# Substitutions in a minibinder against the Methanococcus aeolicus NAC-A/B domain

The target was the NAC-A/B domain of the nascent polypeptide-associated complex protein from Methanococcus aeolicus.

Target sequence: PKMMRQMQKMMSDMGMDSKDIKVLKITMELEDKIMVFEKPKVQVMDVMGNKTYTITGRAKNIKKDDIK

Starting binder: PPPIRLVITIRAEEGEERRFRLDASSAESRRALRRIGRVASLDEPPGVHLRIISIGGRVRVAFEDFFFEDADLRSLQ

Modelled complex:
């Protein structure tokens, strides 16, 4: 229990905390469709140049390929 | 077979738009992408949970226990 708080404090001191960012849209374009996440929950953690984006949300699938 | 090109664009309210390009070449990667699309379109919380991990200009996407870019990065090297 105390280890978790101490770890979080140490991470904060080093600038390793995850940070919520406001994201309007995430688009994931695939071969046959586009997934659009509107206002997903996004957190970013930056550790010594390593960035991790954690994304939680729902998406709409838009078919690209009814046209040949 | 040629890899599936996945383009992820993150448009934040503040700051610069971020884009990530990944190549997914394995059958496992293709199945994982279809599963992400299916789970993401369900109308129930919490939706899909993804991680995009950027290390030195290399990008990995993690969904559950699957990491797309481990396979793709090896195929690109």
């Amino acid at each position: 229990p105390k280890m978790m708080r101490q770890m979080q404090k140490m991470m904060s001191d080093m600038g390793m905390d995850s940070k919520d960012i406001k994201v309007l849209k995430i688009t994931m374009e695939l071969e046959d469709k586009i997934m659009v996440f509107e206002k997903p929950k996004v957190q970013v953690m930056d550790v010594m140049g390593n960035k991790t984006y954690t994304i939680t949300g729902r998406a709409k699938n838009i078919k690209k390929d009814d046209i040949k | 077979p040629p890899p599936i090109r996945l383009v992820i664009t993150i448009r934040a309210e503040e700051g610069e738009e971020r884009r990530f390009r990944l190549d997914a070449s394995s059958a496992e990667s293709r199945r994982a992408l279809r599963r992400i699309g299916r789970v993401a379109s369900l109308d129930e919380p919490p939706g899909v949970h993804l991680r995009i991990i950027s290390i030195g200009g290399r990008v990995r996407v993690a969904f559950e226990d699957f990491f797309f870019e481990d396979a793709d990065l090896r195929s690109l090297q």

All structures and changes in binding were computational predictions, not laboratory measurements.

## D43G+R51Y

In the starting binder, the first parent, loop residue D43 formed a salt bridge with target R58, and R51 in strand 3 lay against target T52. D43G+R51Y left the modelled interaction about the same and was not kept. G43 made a backbone hydrogen bond to target R58, and Y51 still met target T52, suggesting that neither original charge was essential.

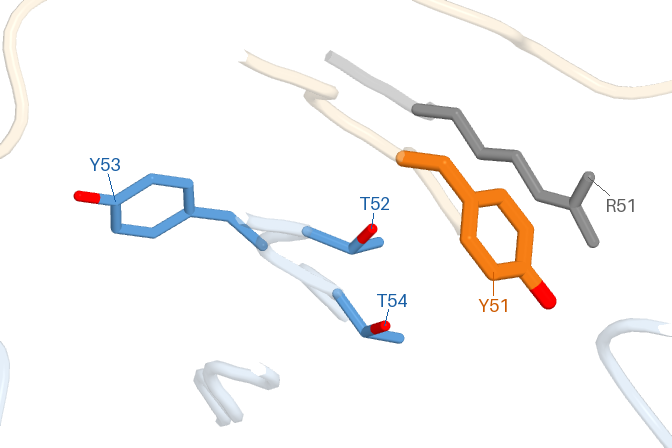
R51Y beside target T52, Y53 and T54, with the old side chain gray, the new one orange and target residues blue. Throughout, dashed lines are the polar contacts of just the one model drawn; the text counts only contacts that most of the models share.

## V7T+G47F

Binder V7 in strand 1 paired its backbone with target E29, while G47 in strand 3 only grazed target G57 and R58. With V7T+G47F, the modelled interaction got stronger, and this mutant became the parent. T7 kept the pairing, and F47 rested against target T56 and G57. The ring may have covered additional target surface, although neither substitution was tested alone.

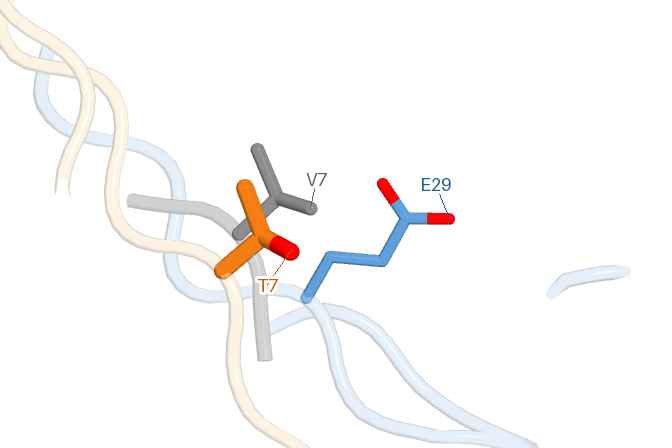
V7T next to target E29.

## V48Y

V48Y replaced a strand 3 valine that contacted target F37 and paired with the backbone of target G57. The modelled interaction weakened, so the parent stayed. Y48 kept both contacts and reached target M35 and A59, but the binder's N-terminus lost hydrogen bonds to target E31. The bulky ring may have shifted how the binder sat.

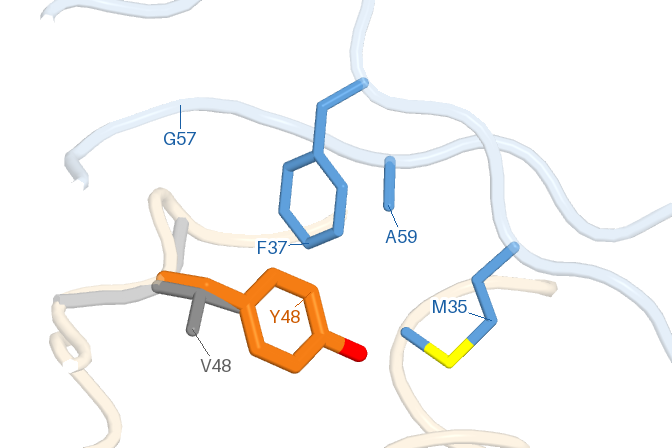
V48Y among target M35, F37, G57 and A59.

## S41D+L42H+V48L

Binder S41 in helix 1 and the following L42 were hydrogen-bonded to target K33 and N61, respectively, and V48 contacted target F37. S41D+L42H+V48L gave a weaker modelled interaction and was dropped. D41 formed a salt bridge with target K33, H42 had no stable contact, and L48 retained the valine's partners. Crowding at position 48 was again plausible but could not be separated from the other changes.

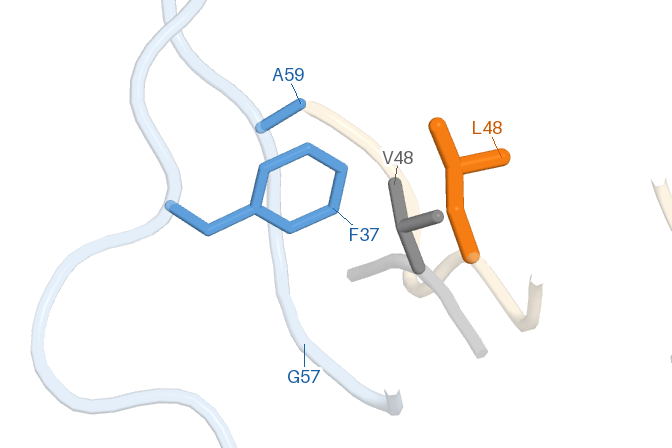
V48L with target F37, G57 and A59.

## L50H

L50H altered a strand 3 leucine nestled against target M28 and I55. The modelled interaction became much weaker, and the parent was retained. H50 had the same neighbors and backbone pairing, so the likely cost was burying a polar ring among nonpolar side chains.

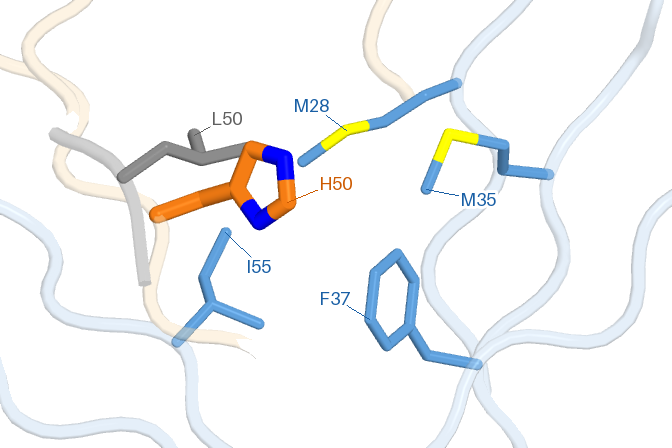
L50H among target M28, M35, F37 and I55.

## L6V

L6V shortened a strand 1 side chain that touched target M28 and L30. The modelled interaction was essentially unchanged, and L6 stayed. V6 reached only M28 of that pair, suggesting that a smaller hydrophobic residue sufficed.

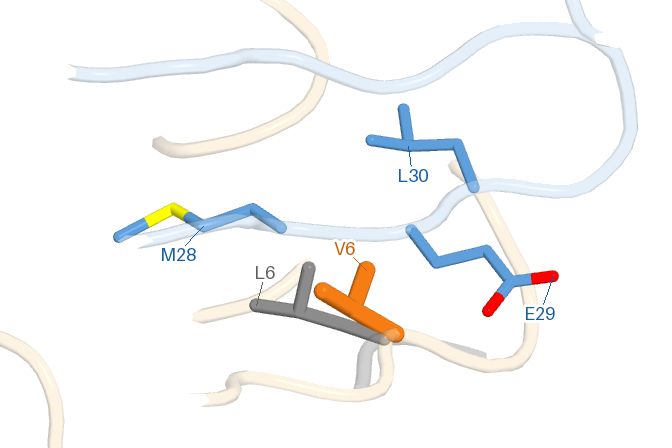
L6V beside target M28, E29 and L30.

## R51V+I55A+D72Y

In binder strand 3, R51 contacted target T52 and I55 contacted target N50; D72 in helix 2 had no stable target partner. R51V+I55A+D72Y strengthened the modelled interaction and was carried forward. V51 only skimmed target T52, Y53 and T54, A55 still met target N50, and Y72 made no lasting contact. These contacts did not explain the gain or single out a substitution.

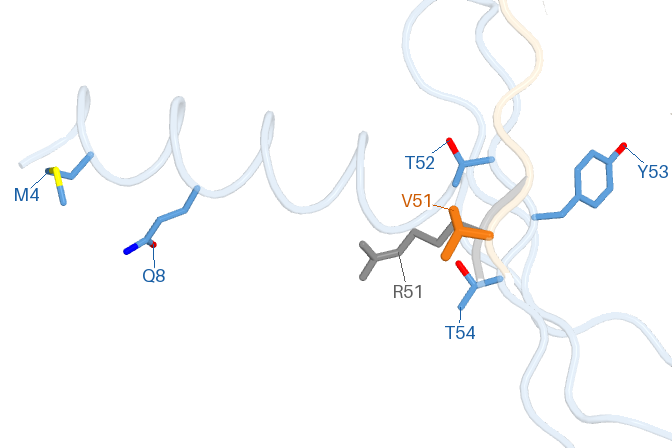
R51V with target M4, Q8, T52, Y53 and T54.

## G56Q

G56Q added a side chain to a binder loop that brushed target N50. The modelled interaction held about level, and the parent stood. Q56 remained just as marginal, probably too peripheral to use its amide.

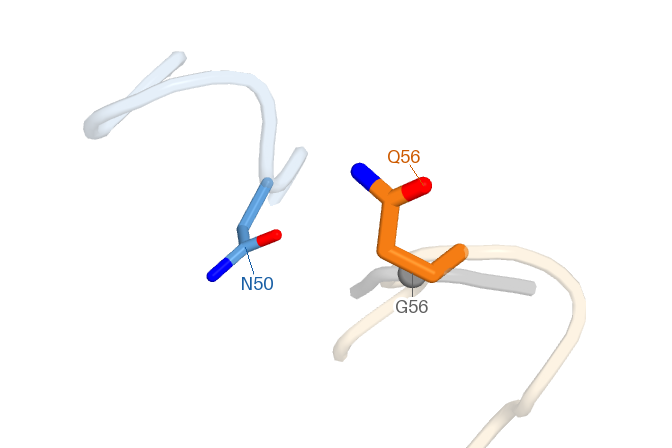
G56Q near target N50.

## I4R+V39I

Binder I4, near the N-terminus, and V39, in helix 1, made backbone hydrogen bonds to target E31 and N61, respectively. I4R+V39I made little difference to the modelled interaction and was not adopted. R4 added a salt bridge with target E31, while I39 traded its hydrogen bond for packing against target M35. Losses elsewhere, including binder F47's contact with target T56, may have offset these additions.

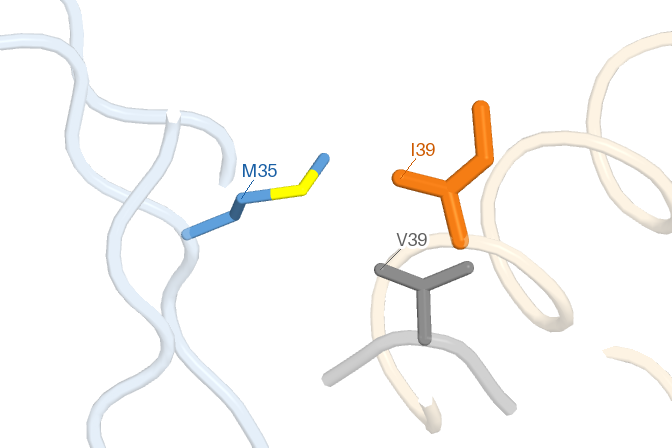
V39I beside target M35.

## R5M+A40L

Binder R5 in strand 1 had a backbone hydrogen bond to target E31; A40 in helix 1 touched target K33 and M35 and bonded to N61. The modelled interaction got weaker with R5M+A40L, which was discarded. Both hydrogen bonds disappeared, and L40 lay against target M35, A59 and N61. Binder I36 also left target M28 and L30, so the larger leucine may have displaced the helix, though its effect was not isolated.

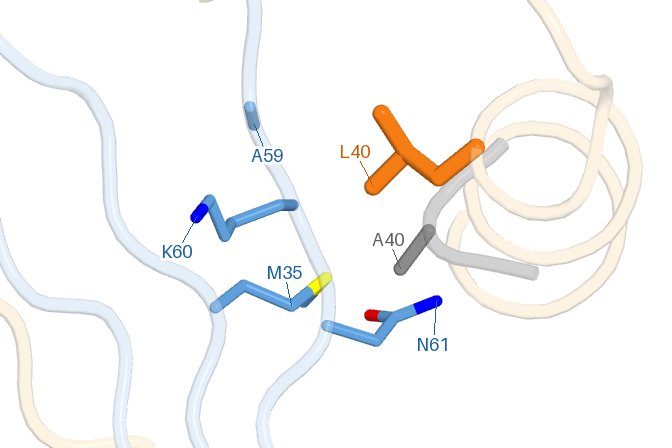
A40L near target M35, A59, K60 and N61, with the old binder overlaid on the new pose.

## A12D

A12D placed a charge in strand 1, where alanine lightly touched target K22, V23 and L24. The modelled interaction probably weakened, and A12 was retained. D12 made equally faint contact, with no salt bridge to target K22. Aspartate's poor fit to strands was a possible cause.

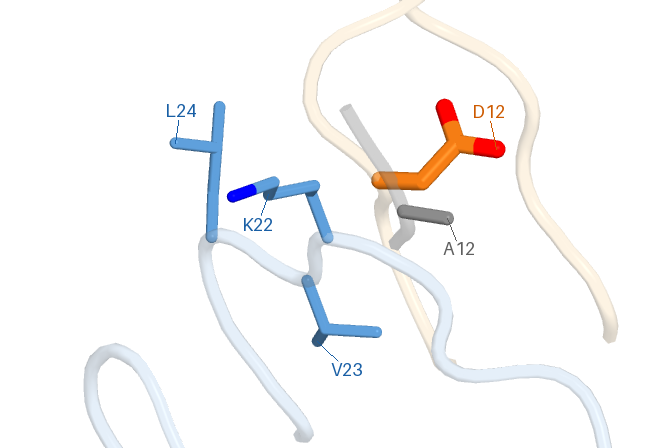
A12D alongside target K22, V23 and L24.

## S41L+A55S

In this parent, helix residue S41 scarcely reached target K33 and N61, and A55 in strand 3 contacted target N50. After S41L+A55S the modelled interaction was about as strong as before, so neither was kept. L41 stayed marginal, while S55 added a hydrogen bond to target N50 that perhaps merely replaced one to water.

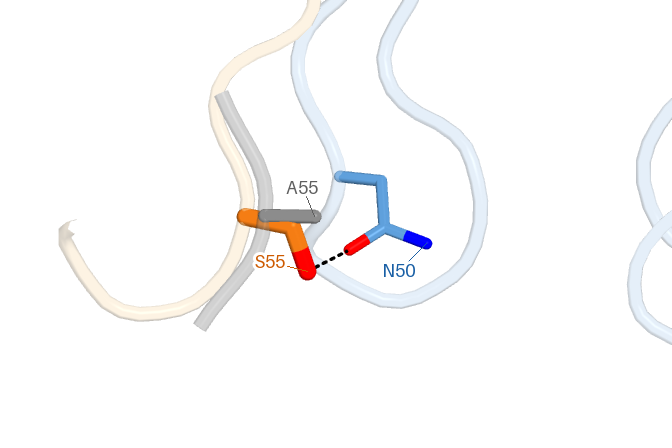
A55S next to target N50.

## R18L+P45E

Binder R18 in strand 2 lay against target Y53 and hydrogen-bonded to it, while loop residue P45 touched target A59 and N61. R18L+P45E weakened the modelled interaction and was set aside. L18 kept the packing without the bond; E45 contacted target K60 and made a backbone hydrogen bond to target R58. Losing arginine's bond or proline's rigidity could have been responsible.

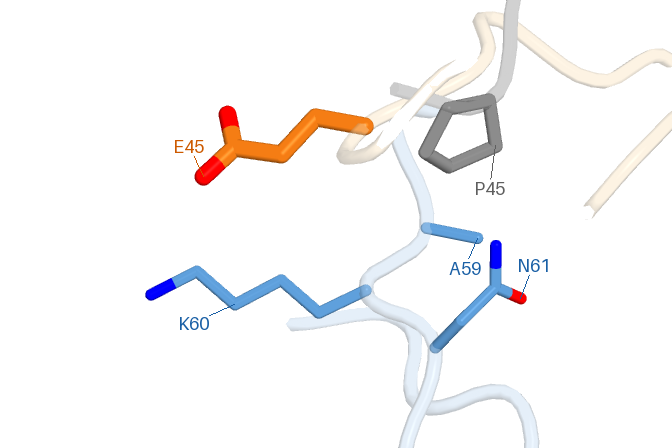
P45E with target A59, K60 and N61.

## L6K+G37W+P46K

Binder L6 contacted target M28 and L30, G37 in helix 1 grazed target L30, and loop residue P46 skirted target G57, R58 and A59. L6K+G37W+P46K produced a far weaker modelled interaction, leaving the parent in place. K6 lost target M28 and formed a salt bridge with target E31, W37 met target L30 and E31, and K46 paired with target A59's backbone. Charge or bulk beside the hydrophobic patch may have outweighed the new contacts.

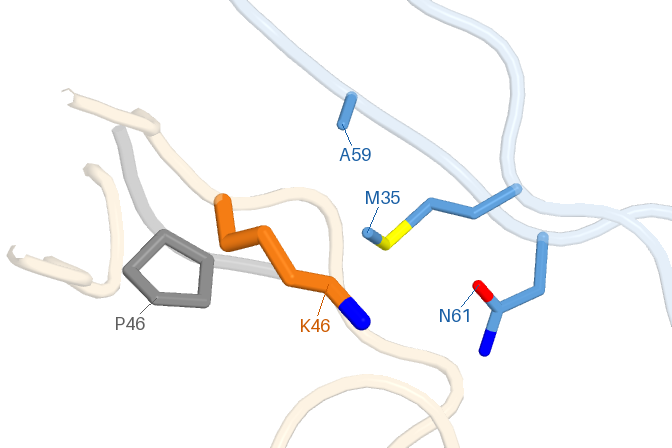
P46K with target M35, A59 and N61.

## I8L+L42Y+P45L

Binder I8 in strand 1 touched target M28; in the loop after helix 1, L42 bonded to target N61 and P45 contacted target A59 and N61. The modelled interaction was weaker for I8L+L42Y+P45L, and the mutant was dropped. L8 additionally reached target I26, Y42 kept the backbone bond, and L45 retained only target A59. A looser loop would fit both mutants lacking P45, but neither isolated it.

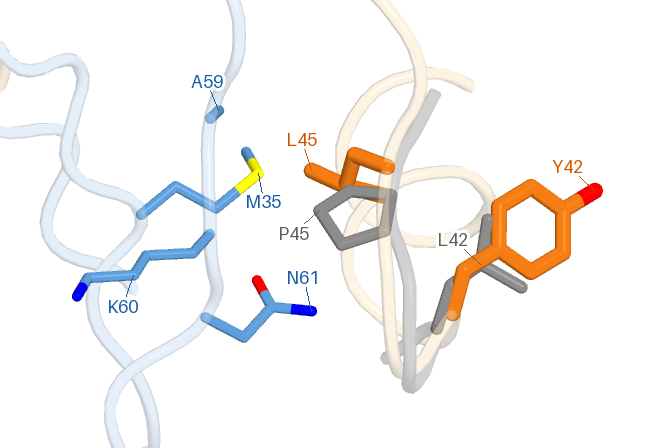
P45L and L42Y near target M35, A59, K60 and N61.

## F68D

F68D replaced a binder loop phenylalanine that had no stable target contact. The modelled interaction grew stronger, and the substitution was kept. D68 made only slight contact with target R58, without a salt bridge. Longer-range attraction to that arginine may have helped, but the contacts did not settle the reason.

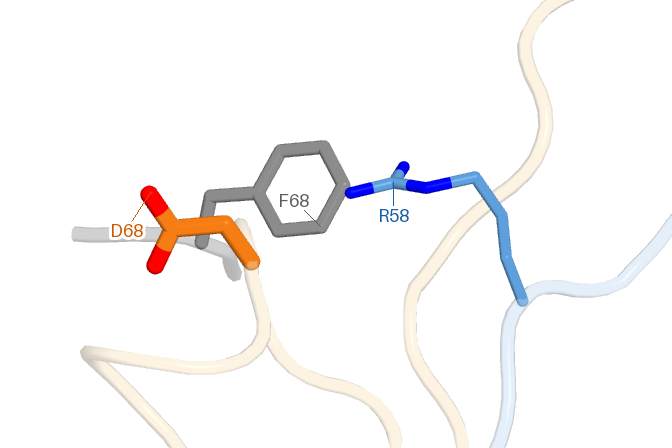
F68D near target R58.

## V7T+G47F+R51V+I55A+F68D+D72Y

The best design carried these six substitutions, and its modelled interaction was much stronger than that of the starting binder.

Final binder: PPPIRLTITIRAEEGEERRFRLDASSAESRRALRRIGRVASLDEPPFVHLVIISAGGRVRVAFEDFFDEDAYLRSLQ

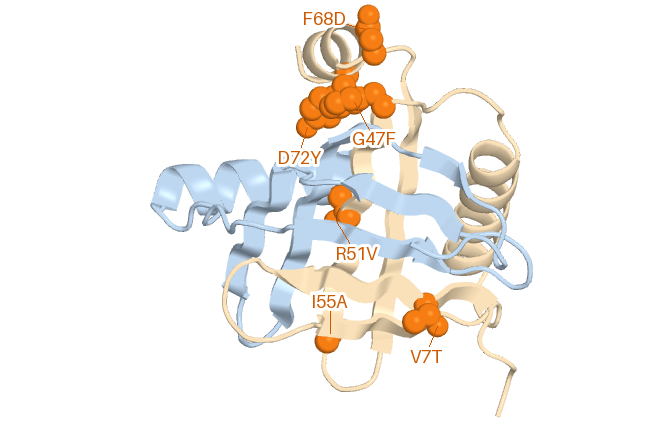
The final complex, with the target pale blue, the binder pale orange and the substituted side chains as orange spheres.

The predictions favored a binder that paired two strands with the target's backbone: strand 1 along target K22 to E29, and strand 3 along target K51 to G57. Hydrophobic binder residues L6, I8, I10, I36, V48, L50, I52 and F63 covered target V23, I26, M28, L30, M35, F37, Y53 and I55. The clearest preferences were for nonpolar leucine over histidine at binder position 50 and compact valine at 48, while position 6 accepted leucine or valine. Aspartate was favored over phenylalanine at 68, near target R58.

Less certainly, because they changed in combinations, the predictions favored T7 with F47, V51 with A55 and Y72, a small residue at 40, proline at 45 and a hydrogen-bonding arginine at 18. Extra salt bridges and hydrogen bonds at the rim brought no reliable predicted gain. The changes to avoid in these models were polar or charged side chains within the hydrophobic patch and added bulk where the fit appeared already close.